# Fitting a minibinder to the copper chaperone PCu(A)C

The surface our binder covers on the gammaproteobacterial copper chaperone PCu(A)C is a patch of strands and loops. The strands offer methionines and other nonpolar side chains, a proline-rich loop runs alongside them, and charged residues lie nearby.

Here is the target: MIKLMKTTAIALIAFMLSPLSLAHEYEAGKIHIDHPWSREAPPNAPVIGGFFQLSNLGDADDALIAASTPIADRVEIHTHTKEDGMMKMIKIDEVVVEPQQKVEFKPGGFHLMIFNPTQTLKEGDRFPVTLTFKKAGKVEVEMAVEKKDHMEKHTHHH

And here is the starting minibinder, 67 residues long: QSLRERYYNQFLFAHLFAQQLVGDDEDDKKEFGEIIQEGKANIKNAEKLKEILEKLKKFVEKLKAAQ

Predicted complex (target, then binder):
């Protein structure tokens, strides 16, 4: 009985955005945003991370300068550094994206810090984030909540 | 700048890192949530934050060892 896979793969592709079609790109002028995602988080998490790839297909610099979401108090743009052998997060004011450059927001790199989210985040959930670019302006993206990928689907009896 | 603020910044970083490691084990998810709730409840107490941060670091090491 393969109802879940058949139903998901066949029925939904024809009539709506496929949940498996994660190549959903967003555009703000010449800026392309690819694969916006976040990780599952426990209830009442103090922060969650936001990740995506930025591409500047234009001929001039642009920069990500702000982000916001209705599900949280505030969003900050962060990177991290090592100070005295300890990892430390640093808030930054902008991420410049040069012409033809790709900049990745990823765990361990640039990322959004989303403070005090008002909802529990589970795999398959989506939430809106508005990204503000210095030149391109505002664009709303949908963050897809993902879980850590494990091989536990084949878990046998202990 | 303050000890409280330093510990809470490190706690937030460790929390984000643990989010990348925690899987579907319900006991791990419960433990993770309890540590996070404890950290939030003690945001104004540097000594308790230090203790909770160490607990979170040990939890992260447990997750890393479990692969």
């Amino acid at each position: 009985m393969i109802k879940l896979m058949k139903t998901t793969a066949i029925a939904l592709i024809a009539f709506m955005l496929s949940p498996l079609s994660l190549a959903h790109e967003y555009e703000a002028g010449k800026i392309h945003i690819d694969h916006p995602w976040s990780r599952e988080a426990p209830p009442n998490a103090p922060v969650i991370g936001g990740f995506f790839q930025l591409s500047n297909l234009g001929d001039a610099d642009d920069a990500l300068i702000a982000a916001s979401t209705p599900i949280a108090d505030r969003v900050e743009i962060h990177t991290h550094t090592k100070e005295d052998g300890m990892m430390k997060m640093i808030k930054i004011d902008e991420v410049v994206v040069e012409p033809q450059q790709k900049v990745e927001f990823k765990p361990g790199g640039f990322h959004l810090m989303i403070f005090n989210p008002t909802q529990t985040l589970k795999e398959g959930d989506r939430f809106p984030v508005t990204l503000t670019f210095k030149k391109a302006g505002k664009v709303e993206v949908e963050m897809a909540v993902e879980k850590k990928d494990h091989m536990e689907k084949h878990t046998h009896h202990h | 700048q303050s000890l409280r603020e330093r510990y809470y910044n490190q706690f937030l970083f460790a929390h984000l890192f643990a989010q990348q490691l925690v899987g579907d084990d319900e006991d791990d998810k419960k433990e993770f949530g309890e540590i996070i709730q404890e950290g939030k409840a003690n945001i104004k107490n540097a000594e308790k934050l230090k203790e909770i941060l160490e607990k979170l670091k040990k939890f992260v090491e447990k997750l890393k060892a479990a692969q």

The binder's first helix makes most of the contact, with Leu12 and Leu16 against the target's Val47. Its second helix covers the target loop from Pro42 to Pro46.

Every structure here is predicted, and every outcome is computed from those structures rather than measured. At each step, we compare one binder mutation with the current lead, the best design so far, and carry it forward only if it ranks higher.

## 1. Phenylalanine in place of His15

His15, on the first helix, rests against the target's Pro42, Ala45, Pro46 and Val47, and hydrogen-bonds to the Val47 backbone. The ranking hardly moves, so histidine stays. Phenylalanine keeps the packing without the bond, while the binder's Gln19 shifts its hydrogen bond from the target's Val47 backbone to that of Glu40. The histidine's bond seems dispensable.

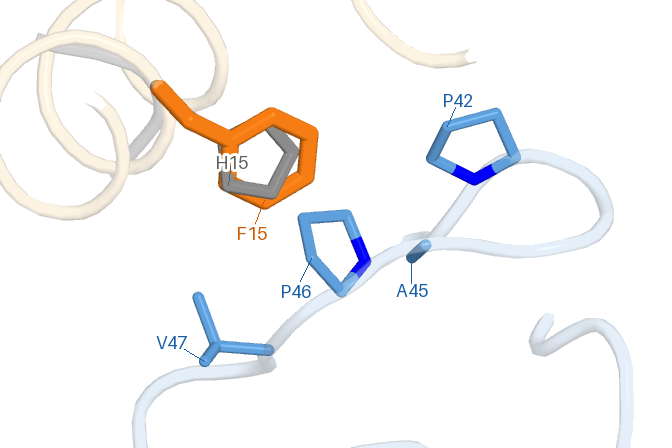
Phenylalanine (orange) in place of His15 (gray), with the target's Pro42, Ala45, Pro46 and Val47 in blue. In every panel, a dashed line is a polar contact in that particular model; the discussion ignores those that don't recur across predictions.

## 2. Phenylalanine in place of Gln67

The binder's last residue, Gln67, just grazes the target's Lys148. With phenylalanine there, predicted affinity decreases. The ring does settle against Lys148, but that contact may not repay having a greasy group at the end of the chain.

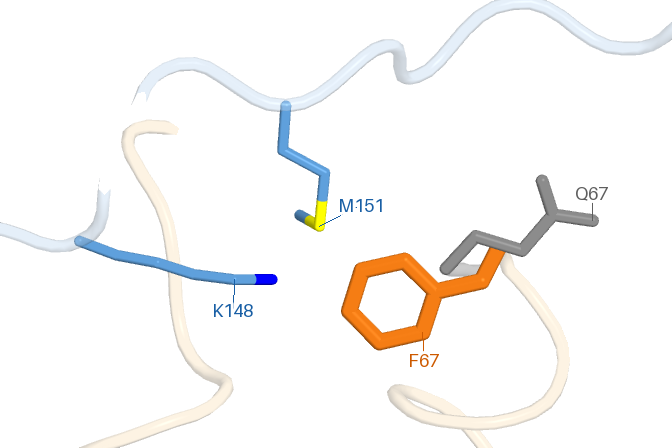
Phenylalanine in place of Gln67, near the target's Lys148 and Met151.

## 3. Tryptophan in place of Gln19

Back on the first helix, Gln19 hydrogen-bonds to the backbone of the target's Val47. This variant ranks lower. It has no reliable placement on the target, so we can only suspect that the double ring is too bulky.

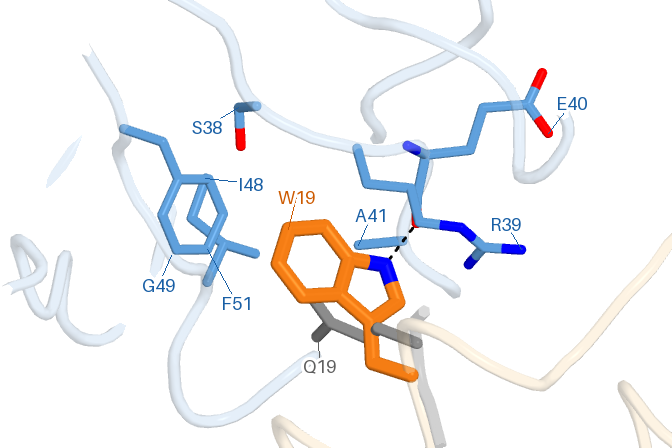
Tryptophan in place of Gln19, with target residues including Arg39, Ala41, Ile48 and Phe51.

## 4. Leucine in place of Gln19

This mutation removes the same glutamine, along with its bond to the target's Val47. Predicted affinity increases, and Leu19 joins the current lead. It nestles against the target's Arg39 and Ala41. Beside alanine's methyl group and arginine's hydrocarbon stem, a medium-sized nonpolar side chain probably fits where tryptophan cannot.

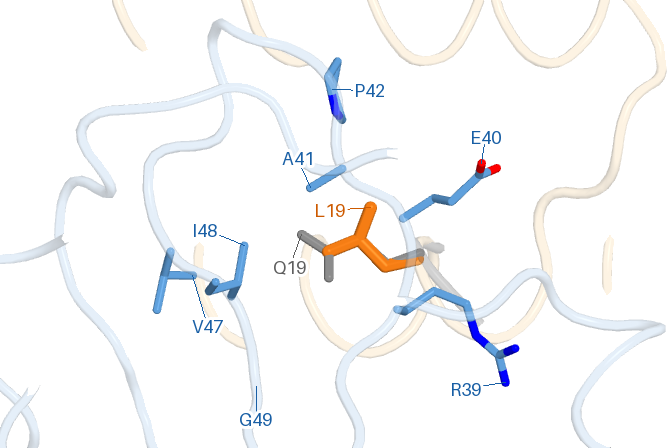
Leucine in place of Gln19, with target residues including Arg39, Ala41 and Val47.

## 5. Glutamine in place of Val22

Val22 sits in the loop after the first helix, in faint contact with the target's Lys148. The design ranks higher, so we keep Gln22. Its contact with Lys148 is just as faint, which leaves the gain unexplained by the interface.

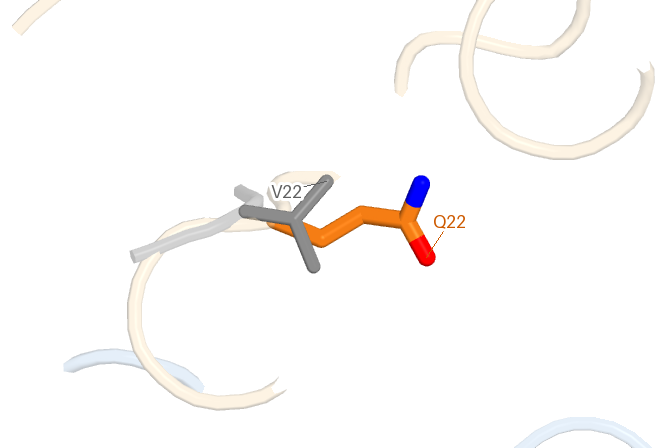
Glutamine in place of Val22, with no target residue near enough to draw.

## 6. Isoleucine in place of Asn9

Early in the first helix, Asn9 hydrogen-bonds to the backbone of the target's Met89. Here predicted affinity decreases. Isoleucine finds no lasting contact, and its neighbours rearrange, with the binder's Phe13 leaving the target's His80 and Met87 for Met113. Asparagine's amide probably helps hold this end of the helix in position.

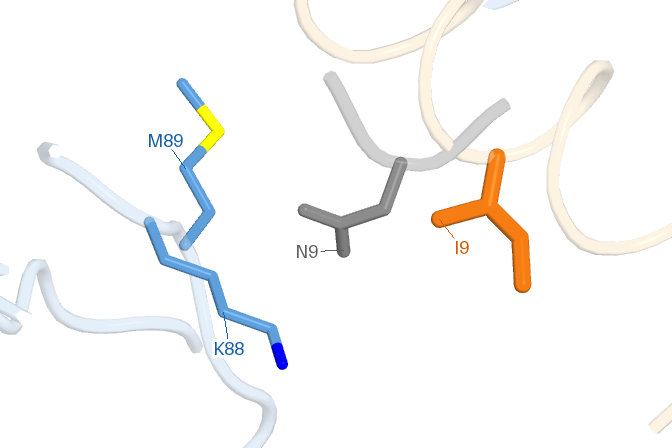
Isoleucine in place of Asn9, beside the target's Lys88 and Met89.

## 7. Aspartate in place of Leu12

Leu12, also on the first helix, lies against the target's Pro46, Val47 and Met113. The variant ranks far lower, and the prediction yields no trustworthy complex. Burying a carboxylate among these nonpolar side chains would strip away its water with little in return, a likely cause of the drop.

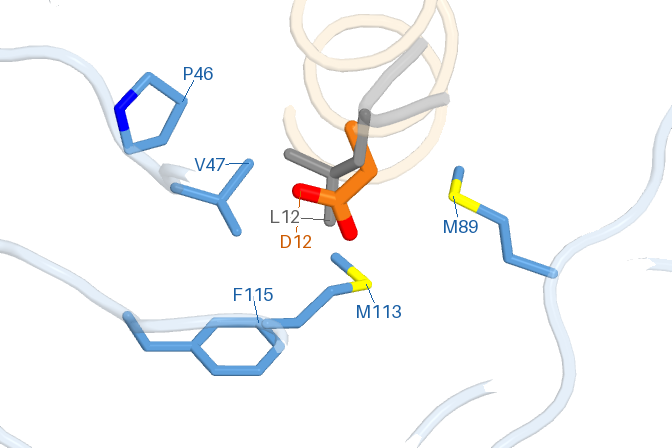
Aspartate in place of Leu12, with the target's Pro46, Val47, Met89, Met113 and Phe115.

## 8. Isoleucine in place of Gln1

At the very start of the binder, Gln1 brushes the target's Lys88. Predicted affinity decreases with this mutation. Isoleucine makes no consistent contact, but so little is lost that the interface offers no clear reason.

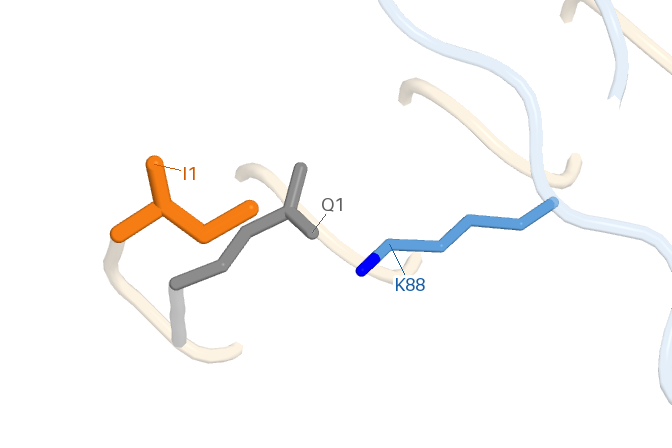
Isoleucine in place of Gln1, near the target's Lys88.

## 9. Glutamate in place of Phe13

From the first helix, Phe13 presses on the target's His80, Met87 and Met89. The design ranks about level with the current lead, so phenylalanine stays. Glutamate lies along the target's Lys88 and Met89 and hydrogen-bonds to the Met89 backbone. These interactions may make up for the missing ring.

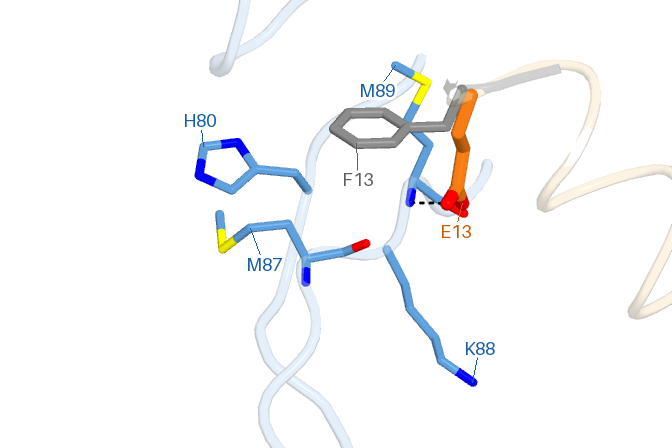
Glutamate in place of Phe13, with the target's His80, Met87, Lys88 and Met89.

## 10. Alanine in place of Gln20

Late in the first helix, Gln20 hydrogen-bonds to the target's Arg39 and leans on both Arg39 and Pro107. The alanine version ranks lower. It still touches Pro107 and bonds to Arg39 through its own backbone, but no longer packs against the arginine. A methyl group is probably too short to stand in for glutamine.

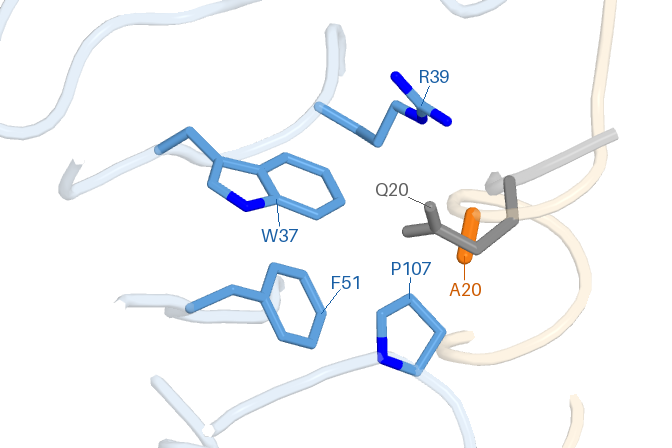
Alanine in place of Gln20, with the target's Trp37, Arg39, Phe51 and Pro107.

## 11. Tyrosine in place of Asp24

Asp24, in the loop after the first helix, forms a salt bridge with the target's Lys147, although it also lies near the like-charged Glu40. Predicted affinity decreases sharply, and the binder's placement becomes uncertain. The salt bridge may matter more than any repulsion, or tyrosine's bulk may disturb the loop.

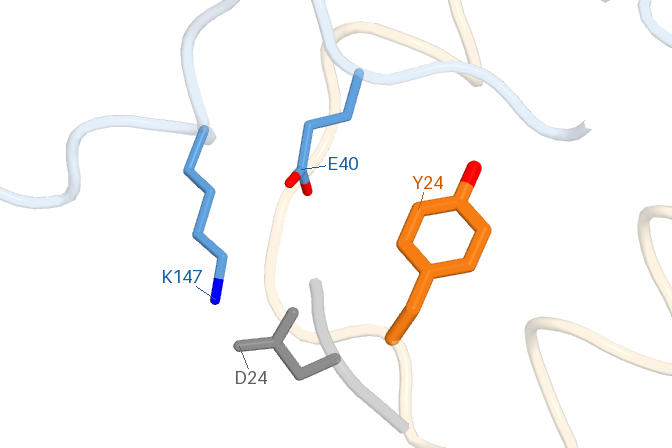
Tyrosine in place of Asp24, laid onto the earlier design's pose beside the target's Glu40 and Lys147.

## 12. Tyrosine in place of Gln20

We return to Gln20 and its target partners, Arg39 and Pro107. The variant ranks lower. Tyrosine touches both, adds the target's Trp37 and bonds to Arg39 through its backbone, while the binder's Phe13 slips off the target's His80 and Met87. Since alanine also loses ground, glutamine's flexible amide seems to suit the arginine particularly well.

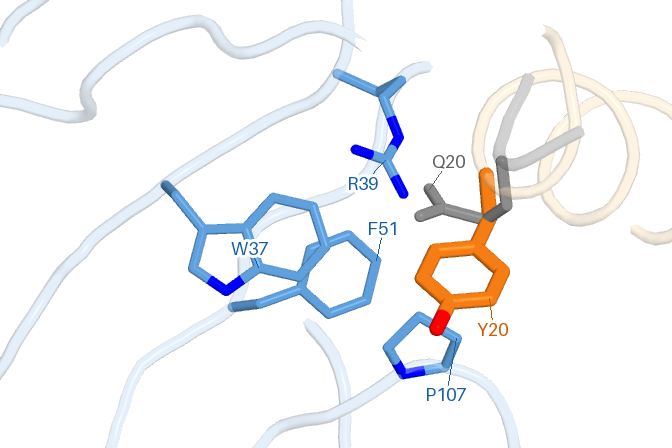
Tyrosine in place of Gln20, with the target's Trp37, Arg39, Phe51 and Pro107.

## 13. Glutamine in place of Leu21

Leu21 ends the first helix and scarcely reaches the target's Lys148. Predicted affinity decreases. Glutamine is equally marginal there, and the binder's Phe13 loses touch with the target's Met87. Perhaps leucine supports the binder's own fold, making the effect indirect.

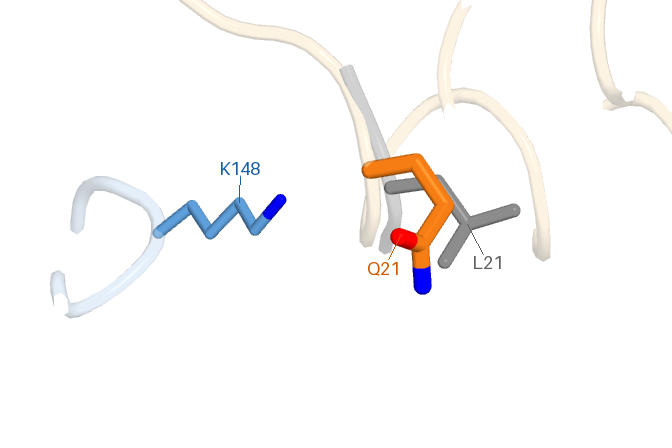
Glutamine in place of Leu21, near the target's Lys148.

## 14. Methionine in place of Phe13

Phe13 still sits against the target's His80, Met87 and Met89. The methionine design ranks higher and becomes the current lead. Met13 runs along the target's Met87, Lys88 and Met89, and the binder's Gln10 gains a hydrogen bond to the Met87 backbone. A flexible chain may follow this strand more easily than a ring, with methionine keeping the nonpolar character that glutamate gives up.

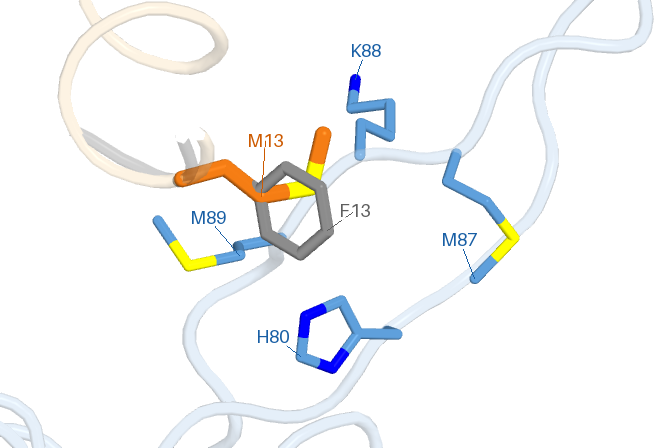
Methionine in place of Phe13, with the target's His80, Met87, Lys88 and Met89.

## 15. Threonine in place of Leu21

Leu21, remember, only skims the target's Lys148. This design ranks lower. Threonine skims it too, and the binder's Leu16 picks up the target's Met89, so the contacts don't account for the loss. As with glutamine, a polar side chain may support the helix less well than leucine.

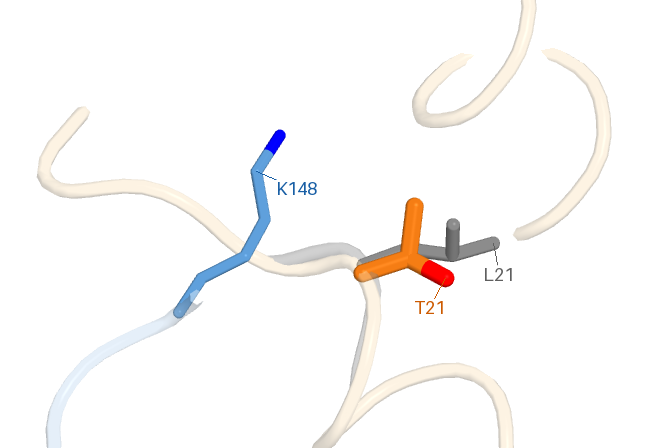
Threonine in place of Leu21, near the target's Lys148.

## 16. Tyrosine in place of Lys57

Over on the third helix, Lys57 has no persistent contact with the target. Predicted affinity decreases. Tyrosine has none either, but the binder's Gln10 loses its bond to the target's Met87 backbone. How the mutation might cause that is unclear.

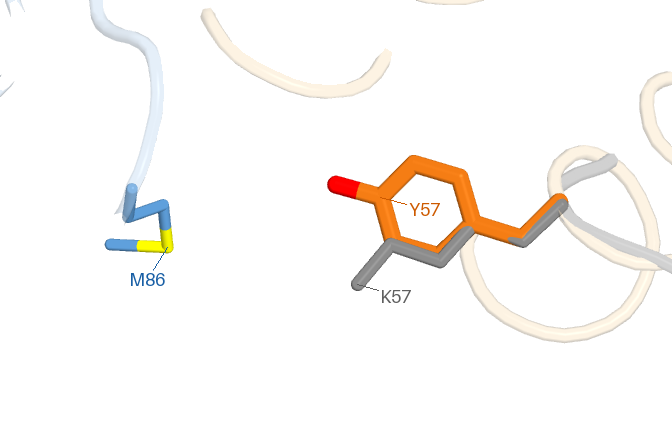
Tyrosine in place of Lys57, with the target's Met86.

## 17. Phenylalanine in place of His15

The mutation from step 1 now meets a binder carrying Met13, Leu19 and Gln22. His15 touches the target's Ala45, Pro46 and Val47 and bonds to the Val47 backbone. This time predicted affinity increases, and Phe15 enters the current lead.

Phenylalanine covers the same residues without the bond. On the second helix, the binder's Ile36 and Lys40 shift their packing from the target's Pro46 to Pro42 and Asn44, respectively. Leu19, a helical turn away, may make a nonpolar ring more welcome, though no variant isolates which earlier mutation matters.

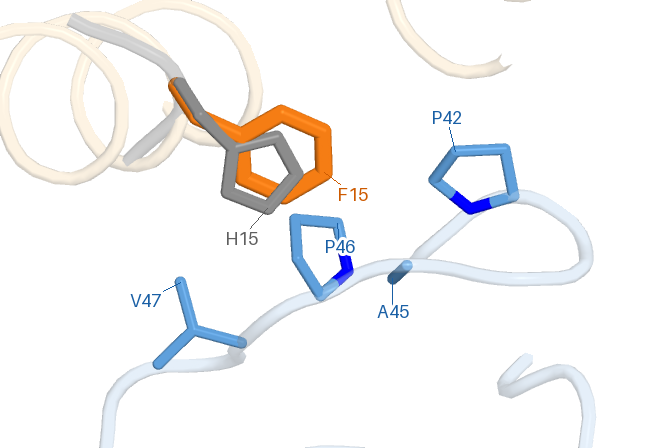
Phenylalanine in place of His15, with the target's Pro42, Ala45, Pro46 and Val47.

## 18. Aspartate in place of Phe32

Phe32, on the second helix, rests on the target's Pro42. The result ranks far lower, with no dependable bound arrangement. Aromatic rings pair well with proline, and a small charged group probably forfeits that packing and may unsettle the binder's fold.

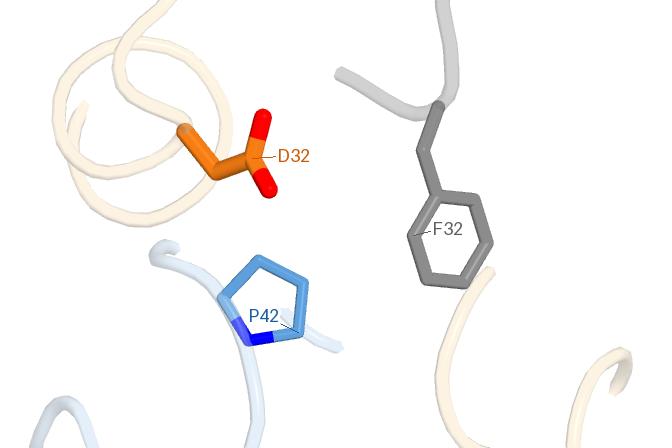
Aspartate in place of Phe32, laid onto the earlier design's pose beside the target's Pro42.

## 19. Valine in place of Phe11

Phe11, on the first helix, makes only glancing contact with the target's Pro46. Predicted affinity is essentially unchanged, and the current lead stands. Valine has no regular target partner, while the binder's Ile36 gains contact with the target's Asn44. The ring apparently contributes little.

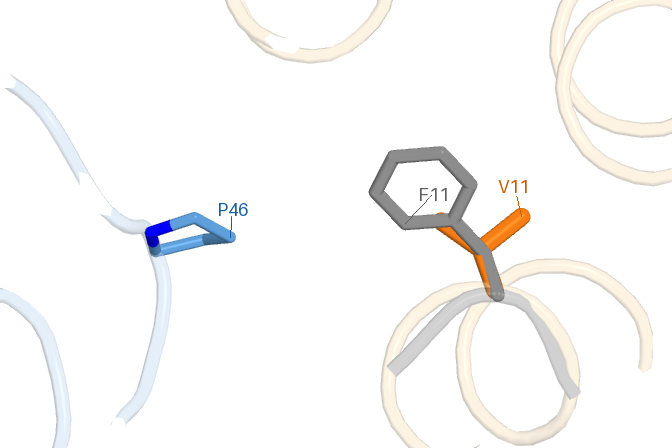
Valine in place of Phe11, near the target's Pro46.

## What this target wants from a binder

The best design overall comes from step 17. It carries Met13, Phe15, Leu19 and Gln22, ranks far higher than the start, and has a confidently predicted interface.

Here is its sequence: QSLRERYYNQFLMAFLFALQLQGDDEDDKKEFGEIIQEGKANIKNAEKLKEILEKLKKFVEKLKAAQ

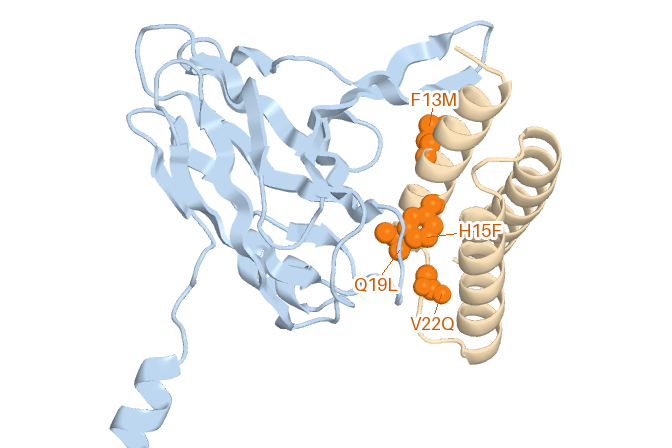
The whole final complex, with the target in pale blue, the binder in pale orange and the side chains that differ from the start as orange spheres.

The predictions favor a nonpolar face on the binder's first helix. Leu12, Phe15 and Leu16 cover the target around Pro46, Val47 and Met113, although Leu16 goes untested. Binder position 19 does best with a moderate hydrophobe such as leucine beside the target's Arg39 and Ala41, and position 13 with flexible methionine along the target's Met87 to Met89. From the second helix, Phe32 supplies a ring for the target's Pro42.

Around that core, they favor specific polar partners: the binder's Asn9 for the target's Met89 backbone, Gln20 for the target's Arg39, and Asp24 for the target's Lys147. Leucine at binder position 21 and glutamine at 22 are preferred too, for reasons the contacts leave open.

They argue against aspartate at binder positions 12 and 32, large aromatics at 19, 20 and 24, and hydrophobic replacements at the chain ends. An added contact does not guarantee higher predicted affinity, and a mutation that is neutral in one design can help once the residues around it change.